User: The target is a putative enzyme from Alphaproteobacteria: MQHDAITRAAGEGGASRFEDDAHVLTVRVYYEDTDAGGVVYYANYLKYAERARSAMLRLGGWENGRLTRGEYPGQDGGVMFVMRAFAVDYRRSAVLDDLLTVRTRVTRIKGATLEMAQTVMRGDEILVEAQAKLACVSATSLRPARIPEALRADLAARMR

The starting binder is a nanobody: QVQLQESGGGLVQAGGSLRLSCAASGSISPINAMGWYRQAPGKQRELLASINNYGRTGYADSVKDRFTISRDNAKNTVYLQINSLKPEDTAVYYCNSVNLLPNGFTDDYWGQGTQVTVSS

Structure prediction before any mutation:
């Protein structure tokens, strides 16, 4: 059926792939995501967005744990990303059993900051639009630190 | 929601040592960092040392060989051993705590500060 384009990259339950200037993560809505009426609780879209951001990094070869421990060549200490701002426009609800895609596109990179546009979709229908502003911080102090250059270069290469 | 209680400051002769303590209470998240800063009159507050929940440490170059940070997770307390003190170490020393929340945001908290005065 229609799982061919979605399932090829990530296996069952969530495909992860790059598509043009965006990353796409497939998310199935389960009971745990919904209220008693089967409607996705608004806060769970933030969880979908976070999974998508992490999946994008992982597909590009960047594991949050390894970044935190400073294990990539050229890292000057461990780093992690923290949220500075997250703006959400809830347009339509998702319901139990929906198959969603979360599209993530990097829109700005600076030395220690990263901005992304994220859209939750059902087919061609936009359900939620979000803007995320993240800061790179030292894993030991949680204070601003520069994005590792190899990671910054990879992210910049995917910008439109 | 996190409270920090600092102690251990005071007057000490040059060449001496002090051990600063900072007890944290309240809602401390599993992923966190604690650290020590200082601020001398007319100067900006500077980070001296930090330690995260796993025990990894970081130090400013200016104090790397003289200061040691440690923490006791059971007591939620962080310590700063400050050795070979010089008059230029005179400052208010502040404890800081940063929580990483499940939603990805951070909260940070500051103690009231404790005065360290190094006489020549």
């Amino acid at each position: 059926m229609q799982h061919d384009a979605i399932t090829r990259a990530a296996g069952e339950g969530g495909a992860s792939r790059f598509e043009d200037d965006a990353h796409v993560l497939t998310v199935r809505v389960y009971y745990e995501d919904t209220d008693a009426g089967g409607v996705v609780y608004y806060a769970n879209y933030l969880k979908y967005a976070e999974r998508a951001r992490s999946a994008m990094l992982r597909l590009g070869g960047w594991e949050n744990g390894r970044l935190t421990r400073g294990e990539y060549p050229g890292q000057d200490g461990g780093v992690m990303f923290v949220m500075r701002a997250f703006a959400v426009d809830y347009r339509r609800s998702a319901v139990l059993d929906d198959l969603l895609t979360v599209r993530t596109r990097v829109t700005r990179i600076k030395g220690a900051t990263l901005e992304m546009a994220q859209t939750v979709m059902r087919g061609d229908e936009i359900l939620v639009e979000a803007q995320a502003k993240l800061a790179c911080v030292s894993a030991t102090s949680l204070r601003p630190a520069r994005i590792p250059e190899a990671l910054r270069a990879d992210l910049a290469a995917r910008m439109r | 929601q996190v409270q920090l209680q600092e102690s251990g400051g005071g007057l000490v002769q040059a060449g001496g040592s002090l051990r600063l303590s900072c007890a944290a209470s309240g809602s401390i998240s599993p992923i966190n960092a604690m650290g020590w800063y200082r601020q001398a009159p007319g100067k900006q507050r500077e980070l001296l040392a930090s330690i995260n929940n796993y025990g990894r440490t970081g130090y400013a170059d200016s104090v790397k060989d003289r200061f040691t940070i440690s923490r006791d997770n059971a007591k939620n307390t962080v310590y700063l051993q400050i050795n070979s003190l010089k008059p230029e170490d005179t400052a208010v020393y502040y404890c800081n705590s940063v929580n990483l929340l499940p939603n990805g945001f951070t909260d940070d908290y500051w103690g009231q500060g404790t005065q360290v005065t190094v006489s020549s």

How does it sit?

Reply: The structures and binding effects here, however believable, are computed rather than measured. Numbering runs sequentially along each chain, with no antibody scheme.

The binder's CDR3 lies along a target strand. Gly104 makes a backbone hydrogen bond with the target's Met83, Phe105 rests against Met83, Arg84 and Ala85, and Leu100 and Thr106 meet Val82.

The binder also holds a target loop. Ala33, Ser50 and Val98 cover the loop's Ser141 and Leu142, while Asn52 touches Thr140 and hydrogen-bonds to the Ala139 backbone. The target's Arg143 takes hydrogen bonds from Tyr37 and Asn96 and a salt bridge from Asp108.

User: What does F105L do to the binder?

Reply: The modelled interaction gets weaker. Phe105 spans the target's Met83, Arg84 and Ala85, whereas the mutant cannot be placed reliably. Leucine is hydrophobic too, so the ring's size and flat shape may matter.

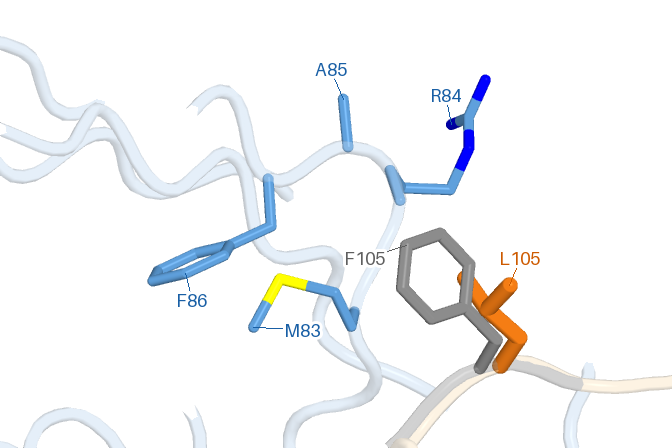
F105L beside target Met83, Arg84, Ala85 and Phe86, with the old side chain gray, the new one orange and target residues blue. Throughout, dashed lines are the polar contacts of just the one model drawn; only those that persist from model to model count as bonds in the text.

User: What about N32I, I51T, R56S and N96E together?

Reply: That is a large predicted loss, with no dependable pose. The first three positions only graze the target, while Asn96 hydrogen-bonds to its Arg143. Glutamate could in principle pair with that arginine, but no mutation's share can be separated.

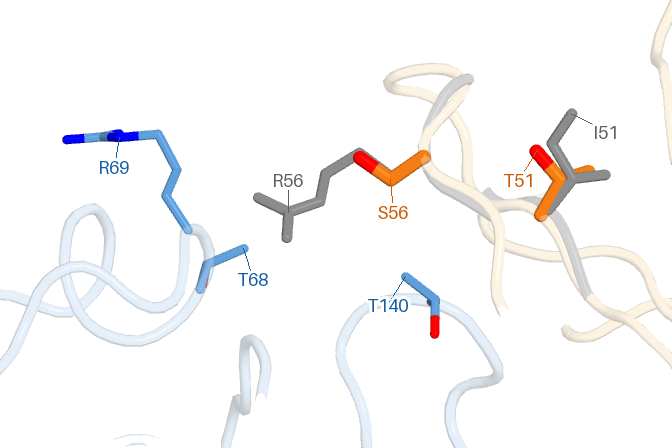
R56S and I51T, overlaid on the earlier pose, with target Thr68, Arg69 and Thr140.

User: And F105D?

Reply: It comes out far behind in the prediction, and its placement is uncertain. A short, charged side chain probably cannot replace the ring's contact with the target strand, and it is costly to shield from water.

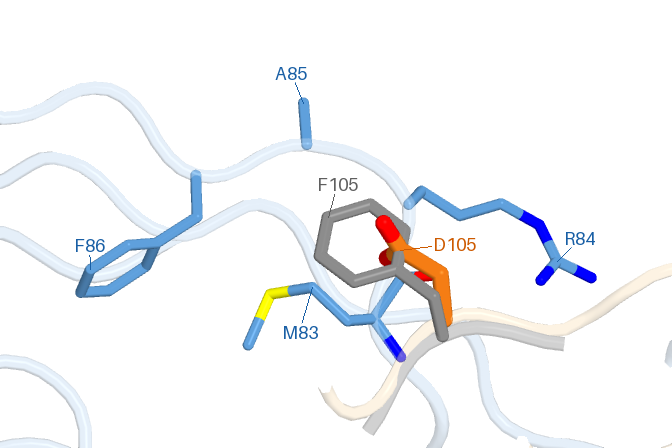
F105D, overlaid on the earlier pose, with target Met83 through Phe86.

User: How does a mutant with S50T, N52K, N103Y and F105V fare?

Reply: The modelled interaction gets much weaker, and no trustworthy pose emerges. Asn103 only brushes the target's Met83, but Ser50 and Asn52 hold the loop and Phe105 covers the strand. Disturbing both patches could explain it, though no one mutation can be blamed.

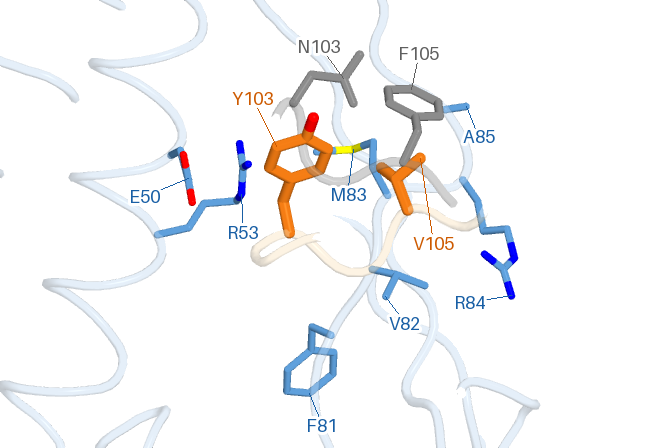
F105V and N103Y, overlaid on the earlier pose, with target Glu50, Arg53 and Phe81 through Ala85.

User: What happens with G104M?

Reply: The prediction is essentially unchanged, so the starting design stays the current lead. Methionine keeps glycine's backbone hydrogen bond to the target's Met83. This position seems to work through its main chain, with room for a side chain that adds little.

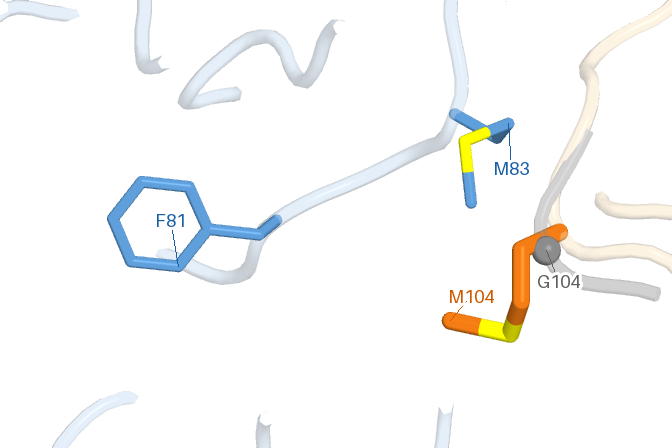
G104M with target Phe81 and Met83.

User: Suppose CDR2 takes S50D, I51E, N52E and T57V.

Reply: A large predicted loss follows, leaving the pose unresolved. Ser50 and Asn52 lie against the target's Ala139 to Ser141, and Ile51 and Thr57 skim Thr140. Clustered acids may suit this uncharged stretch poorly, but the mutations are not isolated.

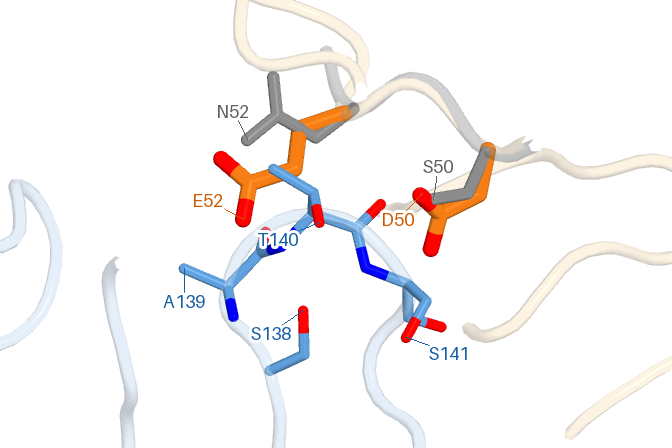
N52E and S50D, overlaid on the earlier pose, with target Ser138 through Ser141.

User: And N96R alone?

Reply: This mutant falls behind in the prediction. Asn96 hydrogen-bonds to the target's Arg143, and an arginine would bring a bulky positive group near another. Repulsion is plausible, although the pose is too uncertain to show it.

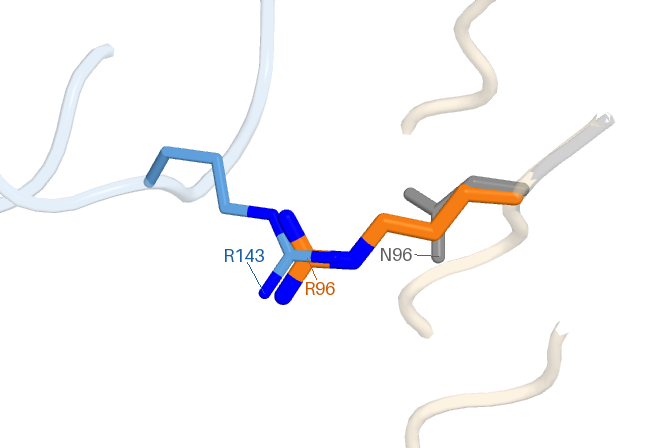
N96R, overlaid on the earlier pose, with target Arg143.

User: What does N103T do?

Reply: It brings a predicted gain and becomes the current lead. Both asparagine and threonine make only glancing contact with the target's Met83, so the contacts do not explain the gain.

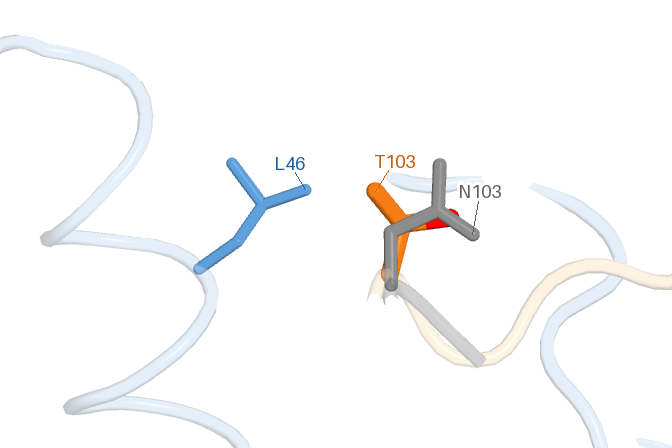
N103T with target Leu46.

User: What if T106L is added?

Reply: The modelled interaction gets stronger, and the current lead now carries N103T and T106L. In the previous lead, Thr106 touches the target's Val82 and hydrogen-bonds to Arg84. Leucine gives up that bond but reaches Leu142 as well as Val82, suggesting that hydrophobic contact is worth more here.

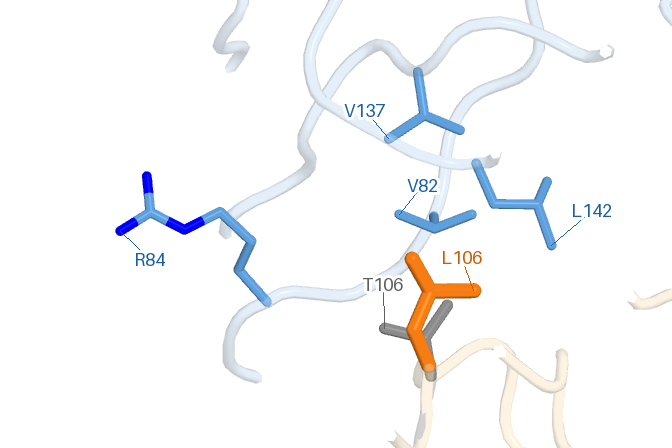
T106L with target Val82, Arg84, Val137 and Leu142.

User: How about G58Y?

Reply: It comes out behind the current lead in the prediction. Tyrosine, like glycine, only grazes the target's Thr140. In this pose the ring adds bulk without finding real contact, though the cause of the loss is unclear.

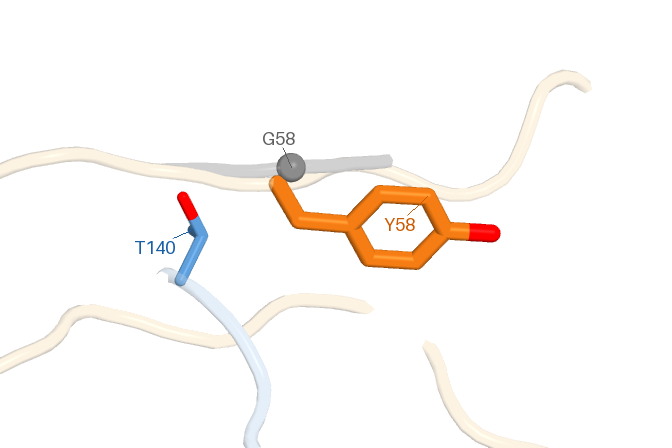
G58Y with target Thr140.

User: What about I51V, T103Y, F105Y and L106I?

Reply: Together they give a large predicted loss. Val51 remains marginal, and Tyr103 gains contact with the target's Leu46 and Lys47. However, Tyr105 keeps Met83 while losing Arg84 and Ala85, and Ile106 keeps Val82 but loses Leu142. The lost contacts may outweigh the new ones.

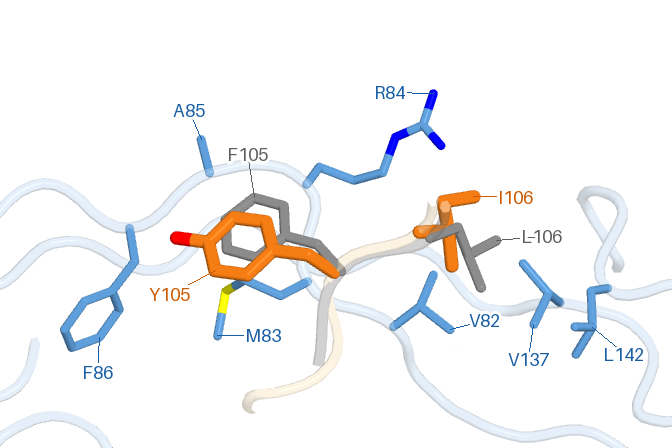
F105Y and L106I with target Val82 through Phe86, Val137 and Leu142.

User: And F105E?

Reply: The modelled interaction gets far weaker. The binder adopts a different pose, in which Glu105 hydrogen-bonds to the backbone of the target's Gly111, replacing the ring's contacts with Met83 to Ala85. As with aspartate, an acid seems unable to anchor CDR3 on the strand.

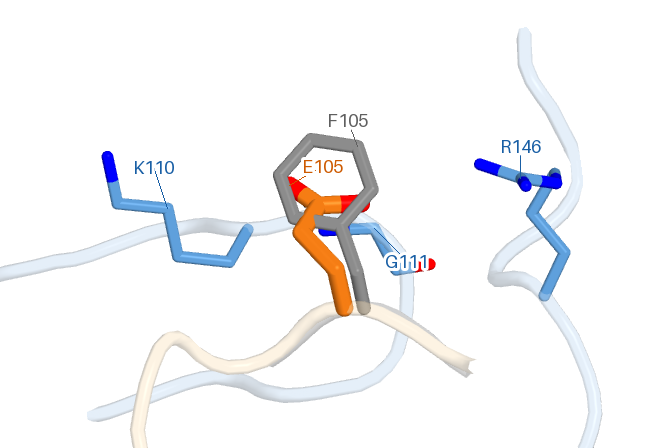
F105E with target Lys110, Gly111 and Arg146, the earlier binder overlaid on the mutant's pose.

User: What does N52I do?

Reply: It lands far behind in the prediction. Asn52 hydrogen-bonds to the target's Ala139 backbone and touches Thr140, while isoleucine meets Leu142 instead. Its side chain cannot hydrogen-bond, so that polar link probably matters more than added hydrophobic contact.

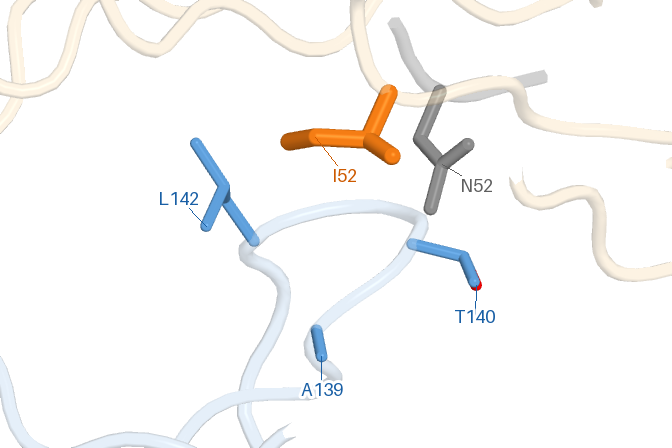
N52I with target Ala139, Thr140 and Leu142.

User: How do A33V, N53V, R56L and G58Y fare together?

Reply: They yield a large predicted gain, and all four join the current lead. The pose shifts. Tyr58 now lies against the target's Thr140 and Ser141 and hydrogen-bonds to Arg143. Leu56 settles against Arg69, which Arg56 only brushed, and removes a possible charge repulsion. Val33 keeps alanine's contact with Leu142 but not Ser141, and position 53 has no steady contact either way.

Elsewhere, the binder's Tyr54 meets Thr68 and Arg69, and Ser50 trades its Ser141 contact for a hydrogen bond to the Thr140 backbone. Tyr37 loses its bond to Arg143, and Asn52 its contact with Thr140.

G58Y alone is a predicted loss, so its partners may permit a pose that suits the ring. The credit belongs to the combination.

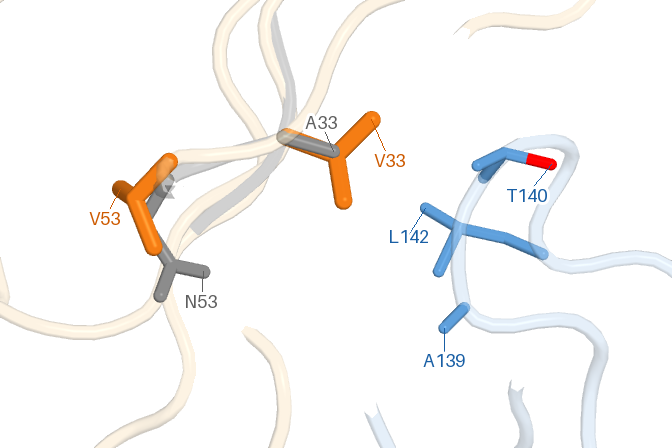
A33V and N53V with target Ala139, Thr140 and Leu142, the earlier binder overlaid on the mutant's pose.

User: What about T57N, V98L, P102N and F105V?

Reply: The modelled interaction gets much weaker. Positions 57, 98 and 102 keep their contacts with the target's Thr140, Leu142 and Lys47, respectively. Phe105 in the current lead touches Leu46, Met83, Ala85 and Phe86, but valine retains only Met83. The binder's Val33 gains Thr140 and Leu106 regains Leu142, while Tyr58 loses Thr140. Losing the ring is a likely contributor, though it is not isolated here.

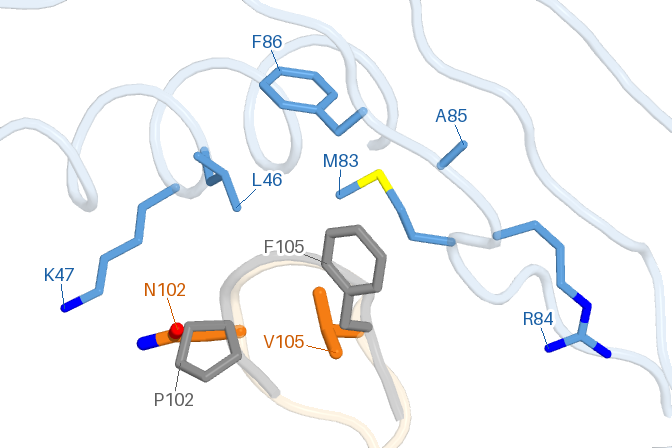
F105V and P102N with target Leu46, Lys47 and Met83 through Phe86.

User: Which design is best overall?

Reply: The one carrying A33V, N53V, R56L, G58Y, N103T and T106L. It comes out far ahead of the start in the prediction, with a confidently modelled interface: QVQLQESGGGLVQAGGSLRLSCAASGSISPINVMGWYRQAPGKQRELLASINVYGLTYYADSVKDRFTISRDNAKNTVYLQINSLKPEDTAVYYCNSVNLLPTGFLDDYWGQGTQVTVSS

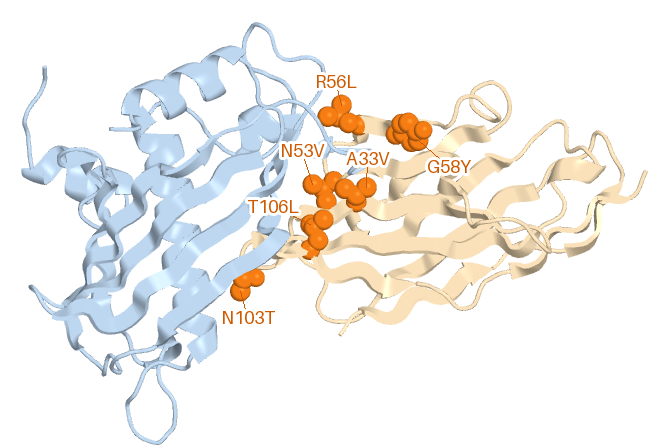
The whole final complex, with the target pale blue, the binder pale orange and side chains that differ from the start as orange spheres.

User: So what does this target want from a binder?

Reply: Along the target strand, the predictions favor phenylalanine at binder position 105, reaching Met83, Ala85, Phe86 and the helical Leu46. They also favor a backbone hydrogen bond from position 104 to Met83 and leucine at 106 against Val82. Threonine suits 103, where it finally touches Leu46 and makes a backbone hydrogen bond to Arg53, beside Pro102 on Lys47.

At the target loop, they favor small polar binder residues, Ser50 and Asn52, bonding to the backbone, with hydrophobic Val33 and Val98 on Leu142. The binder's Tyr54 and Leu56 extend the interface to the helix bearing Arg69. Tyr58 reaches the target's Arg143, but is favored only alongside its companion mutations.

The predictions argue against replacing Phe105, especially with an acid, and against isoleucine at 52 or arginine at 96. Clustered acids in CDR2 also look unfavorable, though that evidence comes from a combined mutant.